# A helical minibinder against an MPN domain

A tryptophan sits in a loop on the surface of the target, an MPN domain-containing protein from Chloroflexota. Around it lie leucines, a glycine and acidic side chains, a mixed surface that a 79-residue minibinder faces with its second helix.

Target sequence: MVQIKQEFVDDMVAHAKADLPNECCGILAGPSGQVGKVYRMSNVEASPFRFSMDPVELGRVDAEAGDNGWDLQVIYHSHTGSEAYPSDTDVRIAGGTAALWPDVRYVLVSLMDMDNPVVRIFQIADGAVIEEPLEVV

Starting binder: MFDILFAQLNALFADALRLLKATPDSDRRQRLRKVYFEMQRLDLTMRENLDRPGDPGFVREIERLLRMFARNLKAIDNE

Predicted structure:
């Protein structure tokens, strides 16, 4: 379970809105079970329906987190027109990510209702999606 | 020529992912990921230079990096 300060939740929502009409993506890094920094990442798909991170940018963020004694705690992305739940494509992508960061959590931000953004957090492993309570602190 | 070098690099990617899956220690996983991302940089460099067939200096440098990656993965595995 990962505890996330309200300021980081707000940052993810702001990022999702800023990147419209495209999906945004990013990383929350910190000590185990906590978040210390948000990294807004480039969505190299530049698409309202898909996201992908630049592997060079991802490697730099991972190295910086490691220099702080941190690890990647959350990978987040937005859905521009659908609910905050992982798609089949999201689950396949998480399968590849799990080899690199097996304990990482996945956050989805839905802007389907712009006035009432929804943020949900999941474990995704071996094709299974398990929702967790979002622990805002 | 690049086919053989890409095959060697792909084998190293497979080794790195296997080690990541088997390694519970976060510091060792982070160091394994560093090698993995360096290998991705080599992969990108090779793909950007597919029109340099038979530059022996470039090929020797690729071979040197592949040996270095193999040593680095083995060293982390043996800790």
């Amino acid at each position: 379970m990962v505890q996330i300060k309200q300021e980081f939740v707000d940052d993810m929502v702001a990022h999702a809105k800023a990147d419209l009409p495209n999906e945004c993506c990013g990383i929350l890094a910190g000590p185990s079970g906590q978040v210390g920094k948000v990294y807004r990442m480039s969505n190299v798909e530049a698409s309202p329906f898909r996201f992908s991170m630049d592997p060079v940018e991802l490697g730099r963020v991972d190295a910086e987190a490691g220099d702080n004694g941190w690890d990647l705690q959350v990978i987040y992305h937005s859905h521009t027109g659908s609910e905050a739940y992982p798609s089949d494509t999201d689950v396949r992508i998480a399968g590849g990510t799990a080899a690199l960061w097996p304990d990482v959590r996945y956050v989805l931000v839905s802007l389907m209702d712009m006035d009432n953004p929804v943020v949900r957090i999941f474990q995704i492993a071996d094709g299974a999606v398990i929702e967790e309570p979002l622990e805002v602190v | 020529m690049f086919d053989i070098l890409f095959a060697q690099l792909n084998a190293l990617f497979a080794d790195a992912l296997r080690l990541l899956k088997a390694t519970p220690d976060s510091d060792r996983r982070q160091r394994l990921r560093k090698v993995y991302f360096e290998m991705q940089r080599l992969d990108l460099t090779m793909r950007e230079n597919l029109d340099r067939p038979g530059d022996p200096g470039f090929v020797r440098e690729i071979e040197r990096l592949l040996r270095m990656f193999a040593r680095n993965l083995k060293a982390i595995d043996n800790e």

All structures here, and the direction of every change in binding, are computed predictions that no measurement has confirmed. Each mutant is compared with its parent, the best design up to that point, and every replacement is made in the binder.

## The hydrophobic patch beside target W101

The first mutant is F37->L/L44->A, both in helix 2. Binder F37 rests against target L58, G59, L100 and W101, while L44 has no lasting contact. After these replacements, the binder likely binds more loosely. The mutant has no reliably modelled pose. Leucine may cover the patch less well than a flat ring, although the alanine could share the blame.

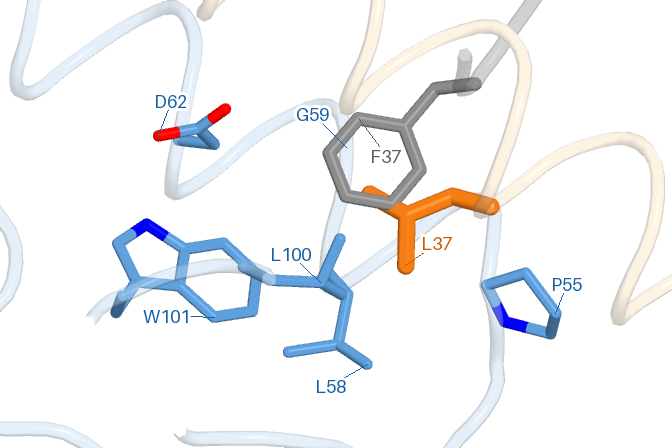
F37->L near target L58, G59, L100 and W101, with the old side chain in gray, the new one in orange and target residues in blue. Only one of the repeated predictions is pictured each time, with dashes for its possible hydrogen bonds; only those that persist from model to model count as bonds in the text.

F37->M/Q40->Y changes the same ring together with binder Q40, which grazes target P55 one turn along. Should the binder carry this pair, its affinity is predicted to fall. No dependable placement emerges. Flexible methionine may be a poor substitute for a rigid ring, but its effect cannot be separated from the tyrosine's.

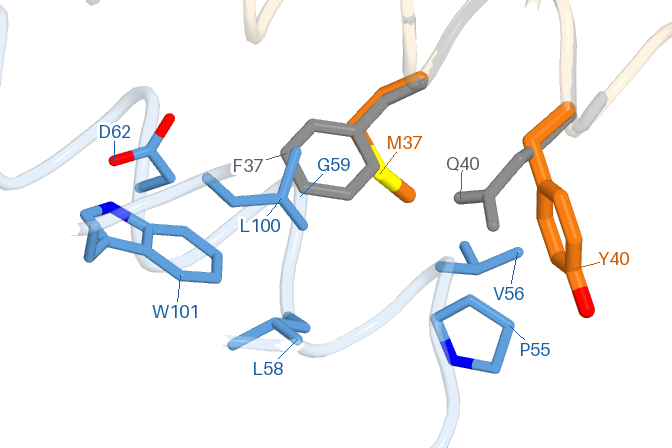
F37->M/Q40->Y laid onto the parent's pose, with target P55, L58, G59, L100 and W101.

F37->W, on its own, enlarges the ring that lies against target L58, G59, L100 and W101. This mutant is probably a looser binder than the parent, and its position on the target is uncertain. Aromatic character alone seems insufficient. Target G59, having no side chain, may leave a hollow that fits a phenyl ring better than the larger indole.

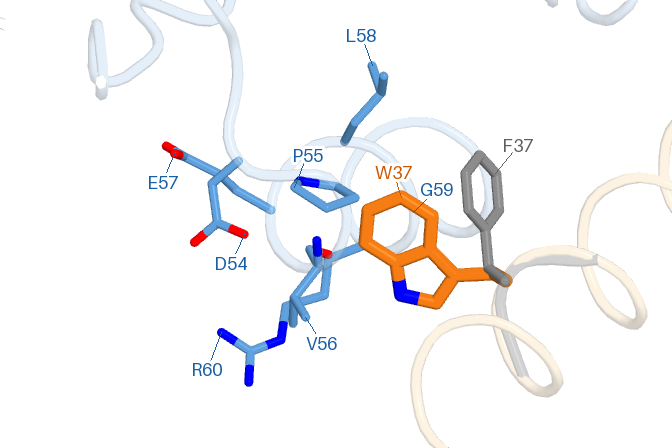
F37->W laid onto the parent's pose, with target P55, V56, L58 and G59.

## The acidic edge and the neighboring backbone

S26->K puts a long, positive side chain early in helix 2, where serine makes no steady contact. Put simply, the replacement is expected to make the binder stick more tightly. The lysine only brushes target G69 and W70, so attraction to the nearby acidic D71 is a more plausible reason than packing. K26 is carried forward.

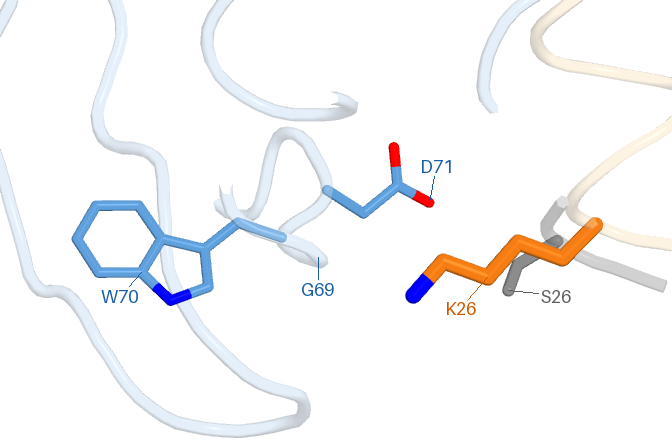
S26->K beside target G69, W70 and D71.

R29->M/R33->I exchanges two helix 2 arginines for hydrophobic residues. In the parent, R29 hydrogen-bonds to the backbone of target A99 and L100 and leans on P102. Binder R33 lies along target D62, L100 and W101, forms salt bridges with D62 and D71, and hydrogen-bonds to the L100 backbone. In terms of predicted binding, the pair is a large step backward, with no credible pose. Neither new side chain carries a charge or donates hydrogen bonds, which probably explains the loss, though the share of each is unknown.

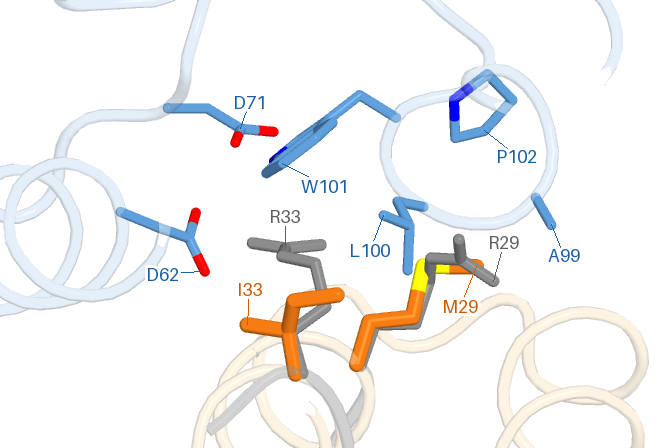
R29->M/R33->I laid onto the parent's pose, with target D62, D71, A99, L100, W101 and P102.

R33->H/L44->P replaces the arginine that bridges target D62 and D71, along with a leucine that now grazes target P55. After this change, the binder likely binds far more loosely. Its placement is unresolved. Histidine is short and mostly neutral, so it probably cannot maintain the salt bridges, and proline may also distort helix 2.

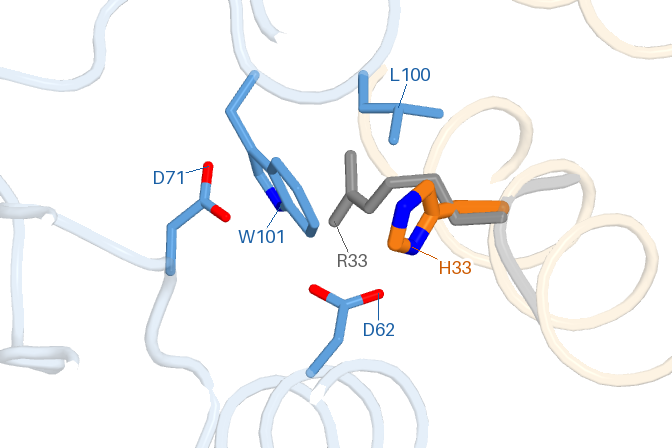
R33->H laid onto the parent's pose, with target D62, D71, L100 and W101.

## Where helices 1 and 2 meet target A99 and L100

L20->V/R33->K shortens a helix 1 leucine that lightly touches target A99 and L100, and puts lysine in place of the salt-bridging arginine. Should the binder carry both, its affinity is expected to fall sharply. No trustworthy complex is modelled. Keeping the positive charge appears insufficient in this combination, but either replacement could be responsible.

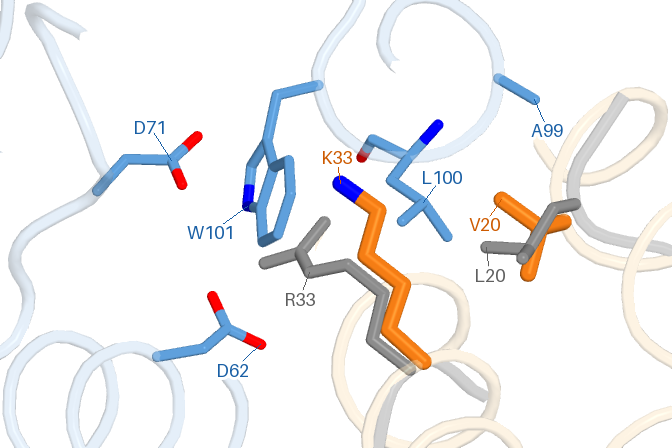
L20->V/R33->K laid onto the parent's pose, with target D62, D71, A99, L100 and W101.

L20->H/F37->G puts a polar ring at the edge of target A99 and L100, and removes the phenyl group that covers target L58, G59, D62, L100 and W101. The mutant is probably much looser than the parent and cannot be placed reliably. Glycine would leave the patch uncovered and tends to destabilize helices, while histidine may add a cost of its own.

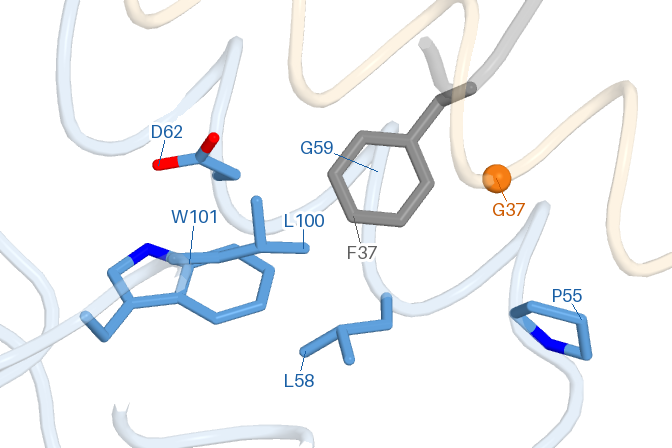
F37->G with target L58, G59, D62, L100 and W101.

L17->Y enlarges a helix 1 residue that just reaches target A99. Put simply, the binder is predicted to stick about as before. Tyrosine does settle against A99, but covering a small alanine at the rim may offer too little to matter. The parent keeps L17.

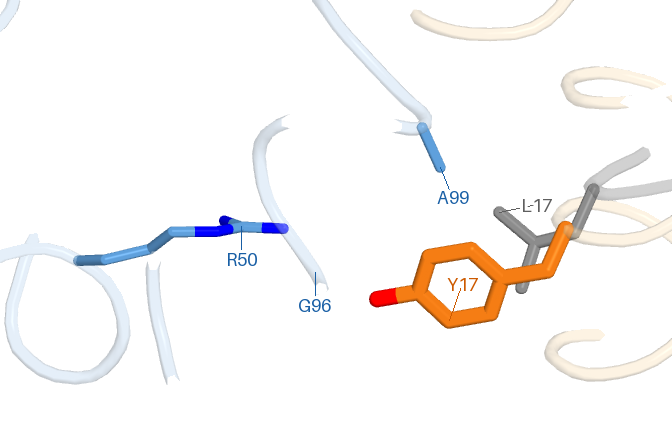
L17->Y with target R50, G96 and A99.

R33->K now appears alone, replacing the arginine that engages target D62, D71, L100 and W101. In terms of computed binding, it is a step backward. Lysine keeps the salt bridge to D62 and the packing against L100, but loses D71, W101 and the backbone hydrogen bond. Binder L20 makes fuller contact with target A99 and L100 without making up the difference. Arginine's broad, flat guanidinium group probably serves several partners at once in a way an amine cannot. The loss is smaller than with L20->V/R33->K, suggesting that valine did additional harm there.

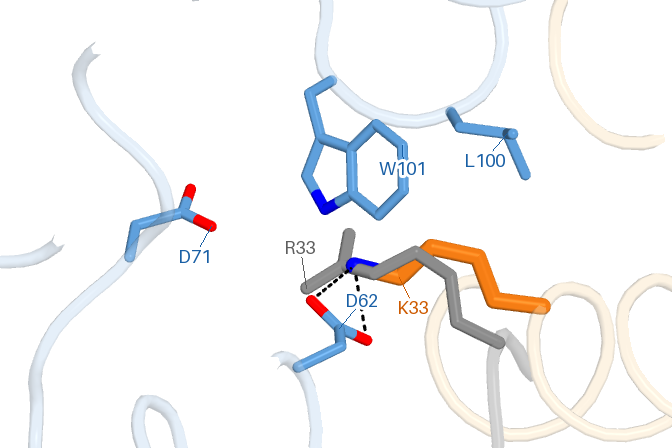
R33->K with target D62, D71, L100 and W101.

L20->N/F37->I places an amide where leucine skims target A99 and L100, and a branched aliphatic chain where phenylalanine covers the patch around target G59. After these replacements, the binder likely binds much more loosely, and no clear pose is found. Isoleucine may lack the required flat shape, and asparagine may suit its nonpolar surroundings poorly. The mutant does not distinguish these causes.

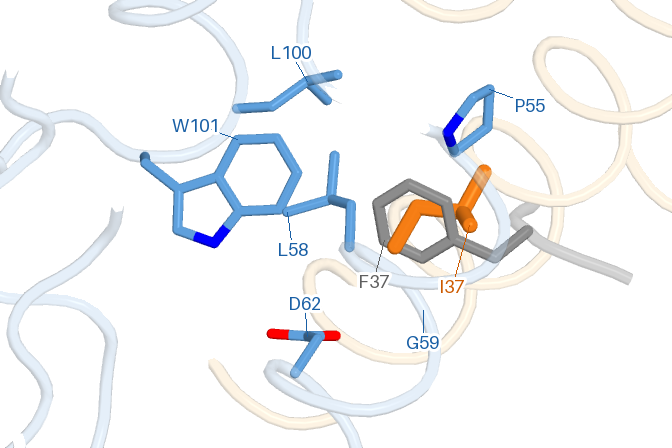
F37->I with target L58, G59, D62, L100 and W101.

## The rim at target P55 and V56

R41->H alters a helix 2 residue that rests on target V56. Should the binder carry histidine here, its affinity is predicted to rise. The new ring rests on the same valine, so the contacts do not explain the gain. A compact, largely neutral side chain may suit this nonpolar spot better than a long, charged one. H41 joins K26 in the parent.

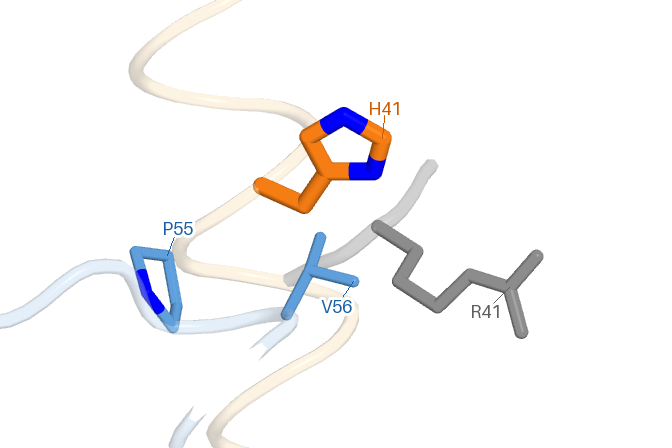
R41->H beside target P55 and V56.

H41->Y/A75->E enlarges the ring on target V56 and adds a charge in helix 3, at a position with no steady target contact. This mutant is probably looser than the parent. Tyrosine lies on target P55 instead of V56, and binder F37 loses its contact with target D62. The larger ring may shift the helix, although an indirect effect of the glutamate cannot be excluded.

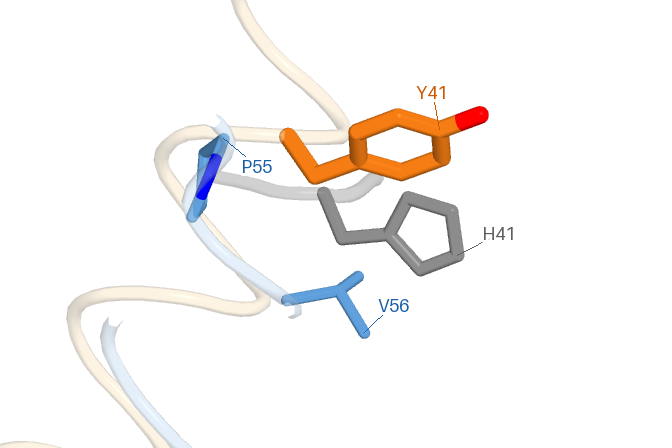
H41->Y beside target P55 and V56.

K21->N/E48->Q exchanges two charges for neutral amides. Binder K21, in helix 1, grazes target A99, while E48, in helix 2, has no persistent partner on the target. Put simply, the pair is expected to make the binder stick more tightly. Neither amide adds a contact. Elsewhere, binder L20 settles onto target A99, and binder R33 loses its hydrogen bond to the target L100 backbone. A small change in seating may be involved, but neither replacement can be credited alone. Both are carried forward.

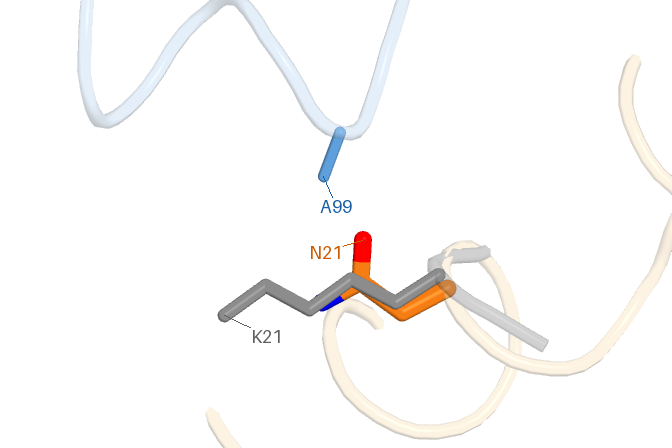
K21->N beside target A99.

Q40->M puts a nonpolar chain of similar length in place of a glutamine that now lies against target P55. In terms of predicted binding, it is neither a gain nor a loss. Methionine keeps P55 and also reaches target L58, but the cost of ordering its flexible chain may offset the extra packing. Q40 stays.

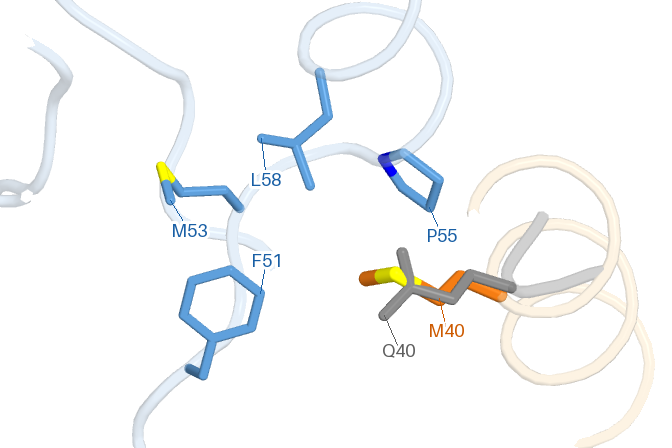
Q40->M with target F51, M53, P55 and L58.

## The flanks of the interface

A14->D adds a negative charge to helix 1, where alanine has no regular contact with the target. After this replacement, the binder likely binds as before. Aspartate also finds no partner, presumably because it lies too far from the interface, and the parent is unchanged.

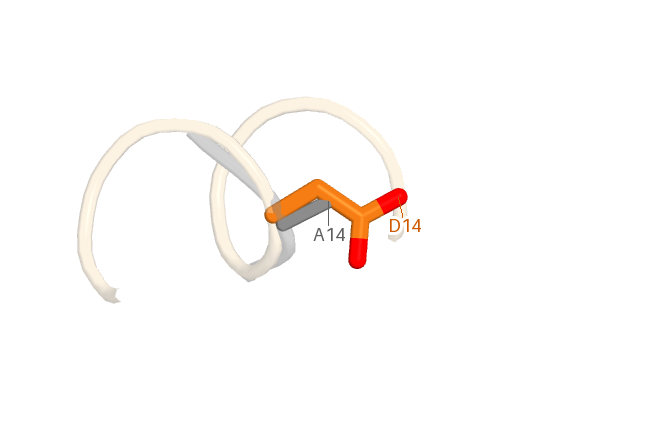
A14->D, with no target residue close enough to be drawn.

L44->F enlarges a helix 2 leucine that, in this parent, sits against target P55. Should the binder carry phenylalanine here, its affinity is expected to fall. The ring makes no stable contact. Binder R33 regains its backbone hydrogen bond, but binder L20 loses its packing against target A99, binder H41 its packing against target P55, and binder K26 a salt bridge it has formed with target D71. Such scattered changes suggest that the bulkier residue alters how the whole binder sits.

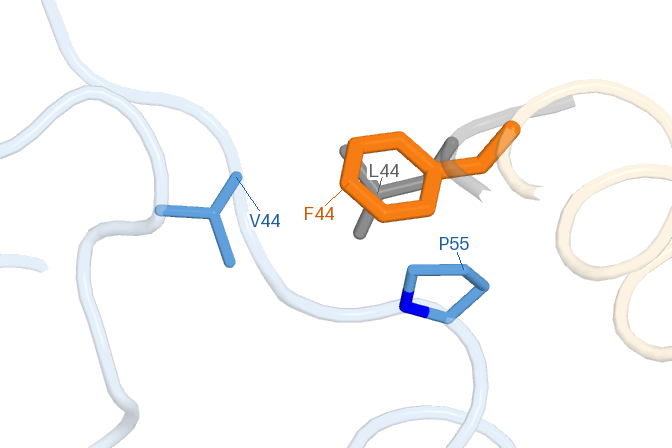
L44->F with target V44 and P55.

M1->S/L17->T makes two hydrophobic residues smaller and more polar. Binder M1 lies in the terminal loop without steady target contact, and L17 skims target G96 and A99. The mutant is probably tighter than the parent. Serine remains out of contact and threonine only brushes A99, so the contacts offer no clear reason, and neither replacement is tested alone. Both are kept.

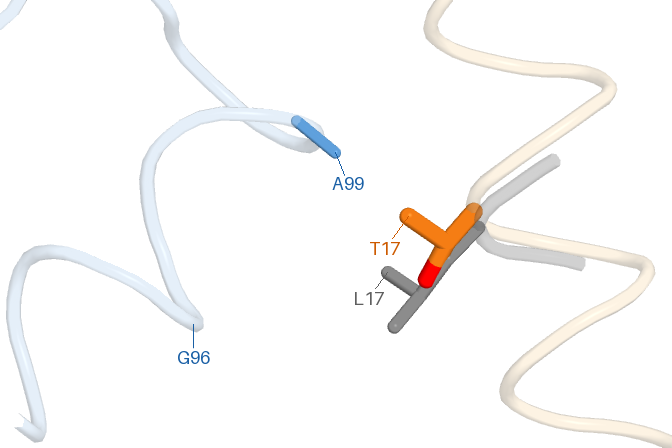
L17->T with target G96 and A99.

L20->F puts an aromatic ring where the helix 1 leucine rests on target A99. Put simply, it is predicted to make the binder stick far less tightly. No convincing pose remains. Since this is the only replacement, position 20 is itself sensitive. The ring may crowd the target or disturb the packing between the binder's helices, and L20 is retained.

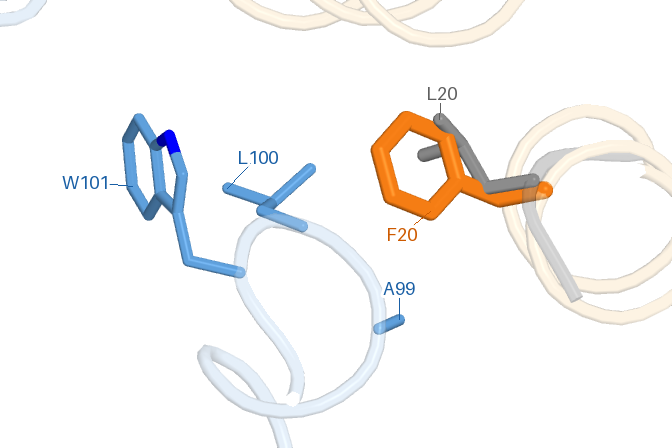
L20->F with target A99, L100 and W101.

## The interface as a whole

The best design of the series carries M1->S/L17->T/K21->N/S26->K/R41->H/E48->Q and is predicted to bind far better than the starting binder, with a confidently modelled interface.

Final binder: SFDILFAQLNALFADATRLLNATPDKDRRQRLRKVYFEMQHLDLTMRQNLDRPGDPGFVREIERLLRMFARNLKAIDNE

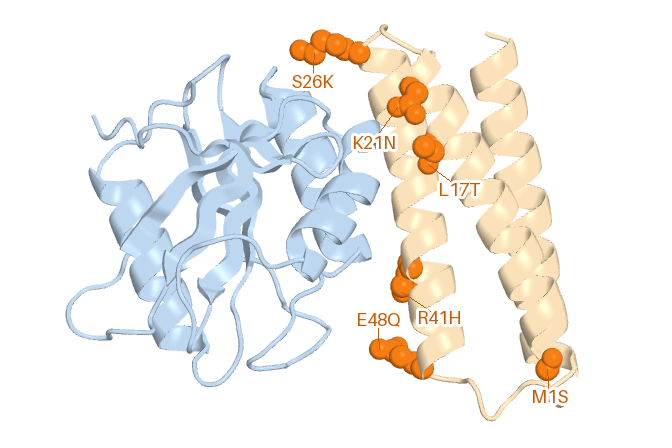
The whole final complex, with the target in pale blue, the binder in pale orange and the side chains that differ from the start as orange spheres.

The predictions favor a helix that presents phenylalanine and arginine one turn apart. Binder F37 covers target L58, G59, D62, L100 and W101, while binder R33 lies against target L100 and W101 and pairs with D62. Every mutant that replaces either ranks lower, even the conservative F37->W and R33->K. Beside them, the favored design uses basic side chains, with K26 pairing with target D71 and R29 hydrogen-bonding to the backbone of target A99 and L100. Binder Y36, never varied, also rests on target L100.

Around this center, the predictions favor side chains of moderate size: leucine at binder position 20 against target A99, histidine at 41 against target P55 and V56, and leucine at 44 against target P55. Position 40 accepts glutamine or methionine, and extra packing there or at 17 brings no predicted gain. The changes to avoid are reshaping the ring at 37, giving up the arginine at 33, and placing phenylalanine at 20 or 44.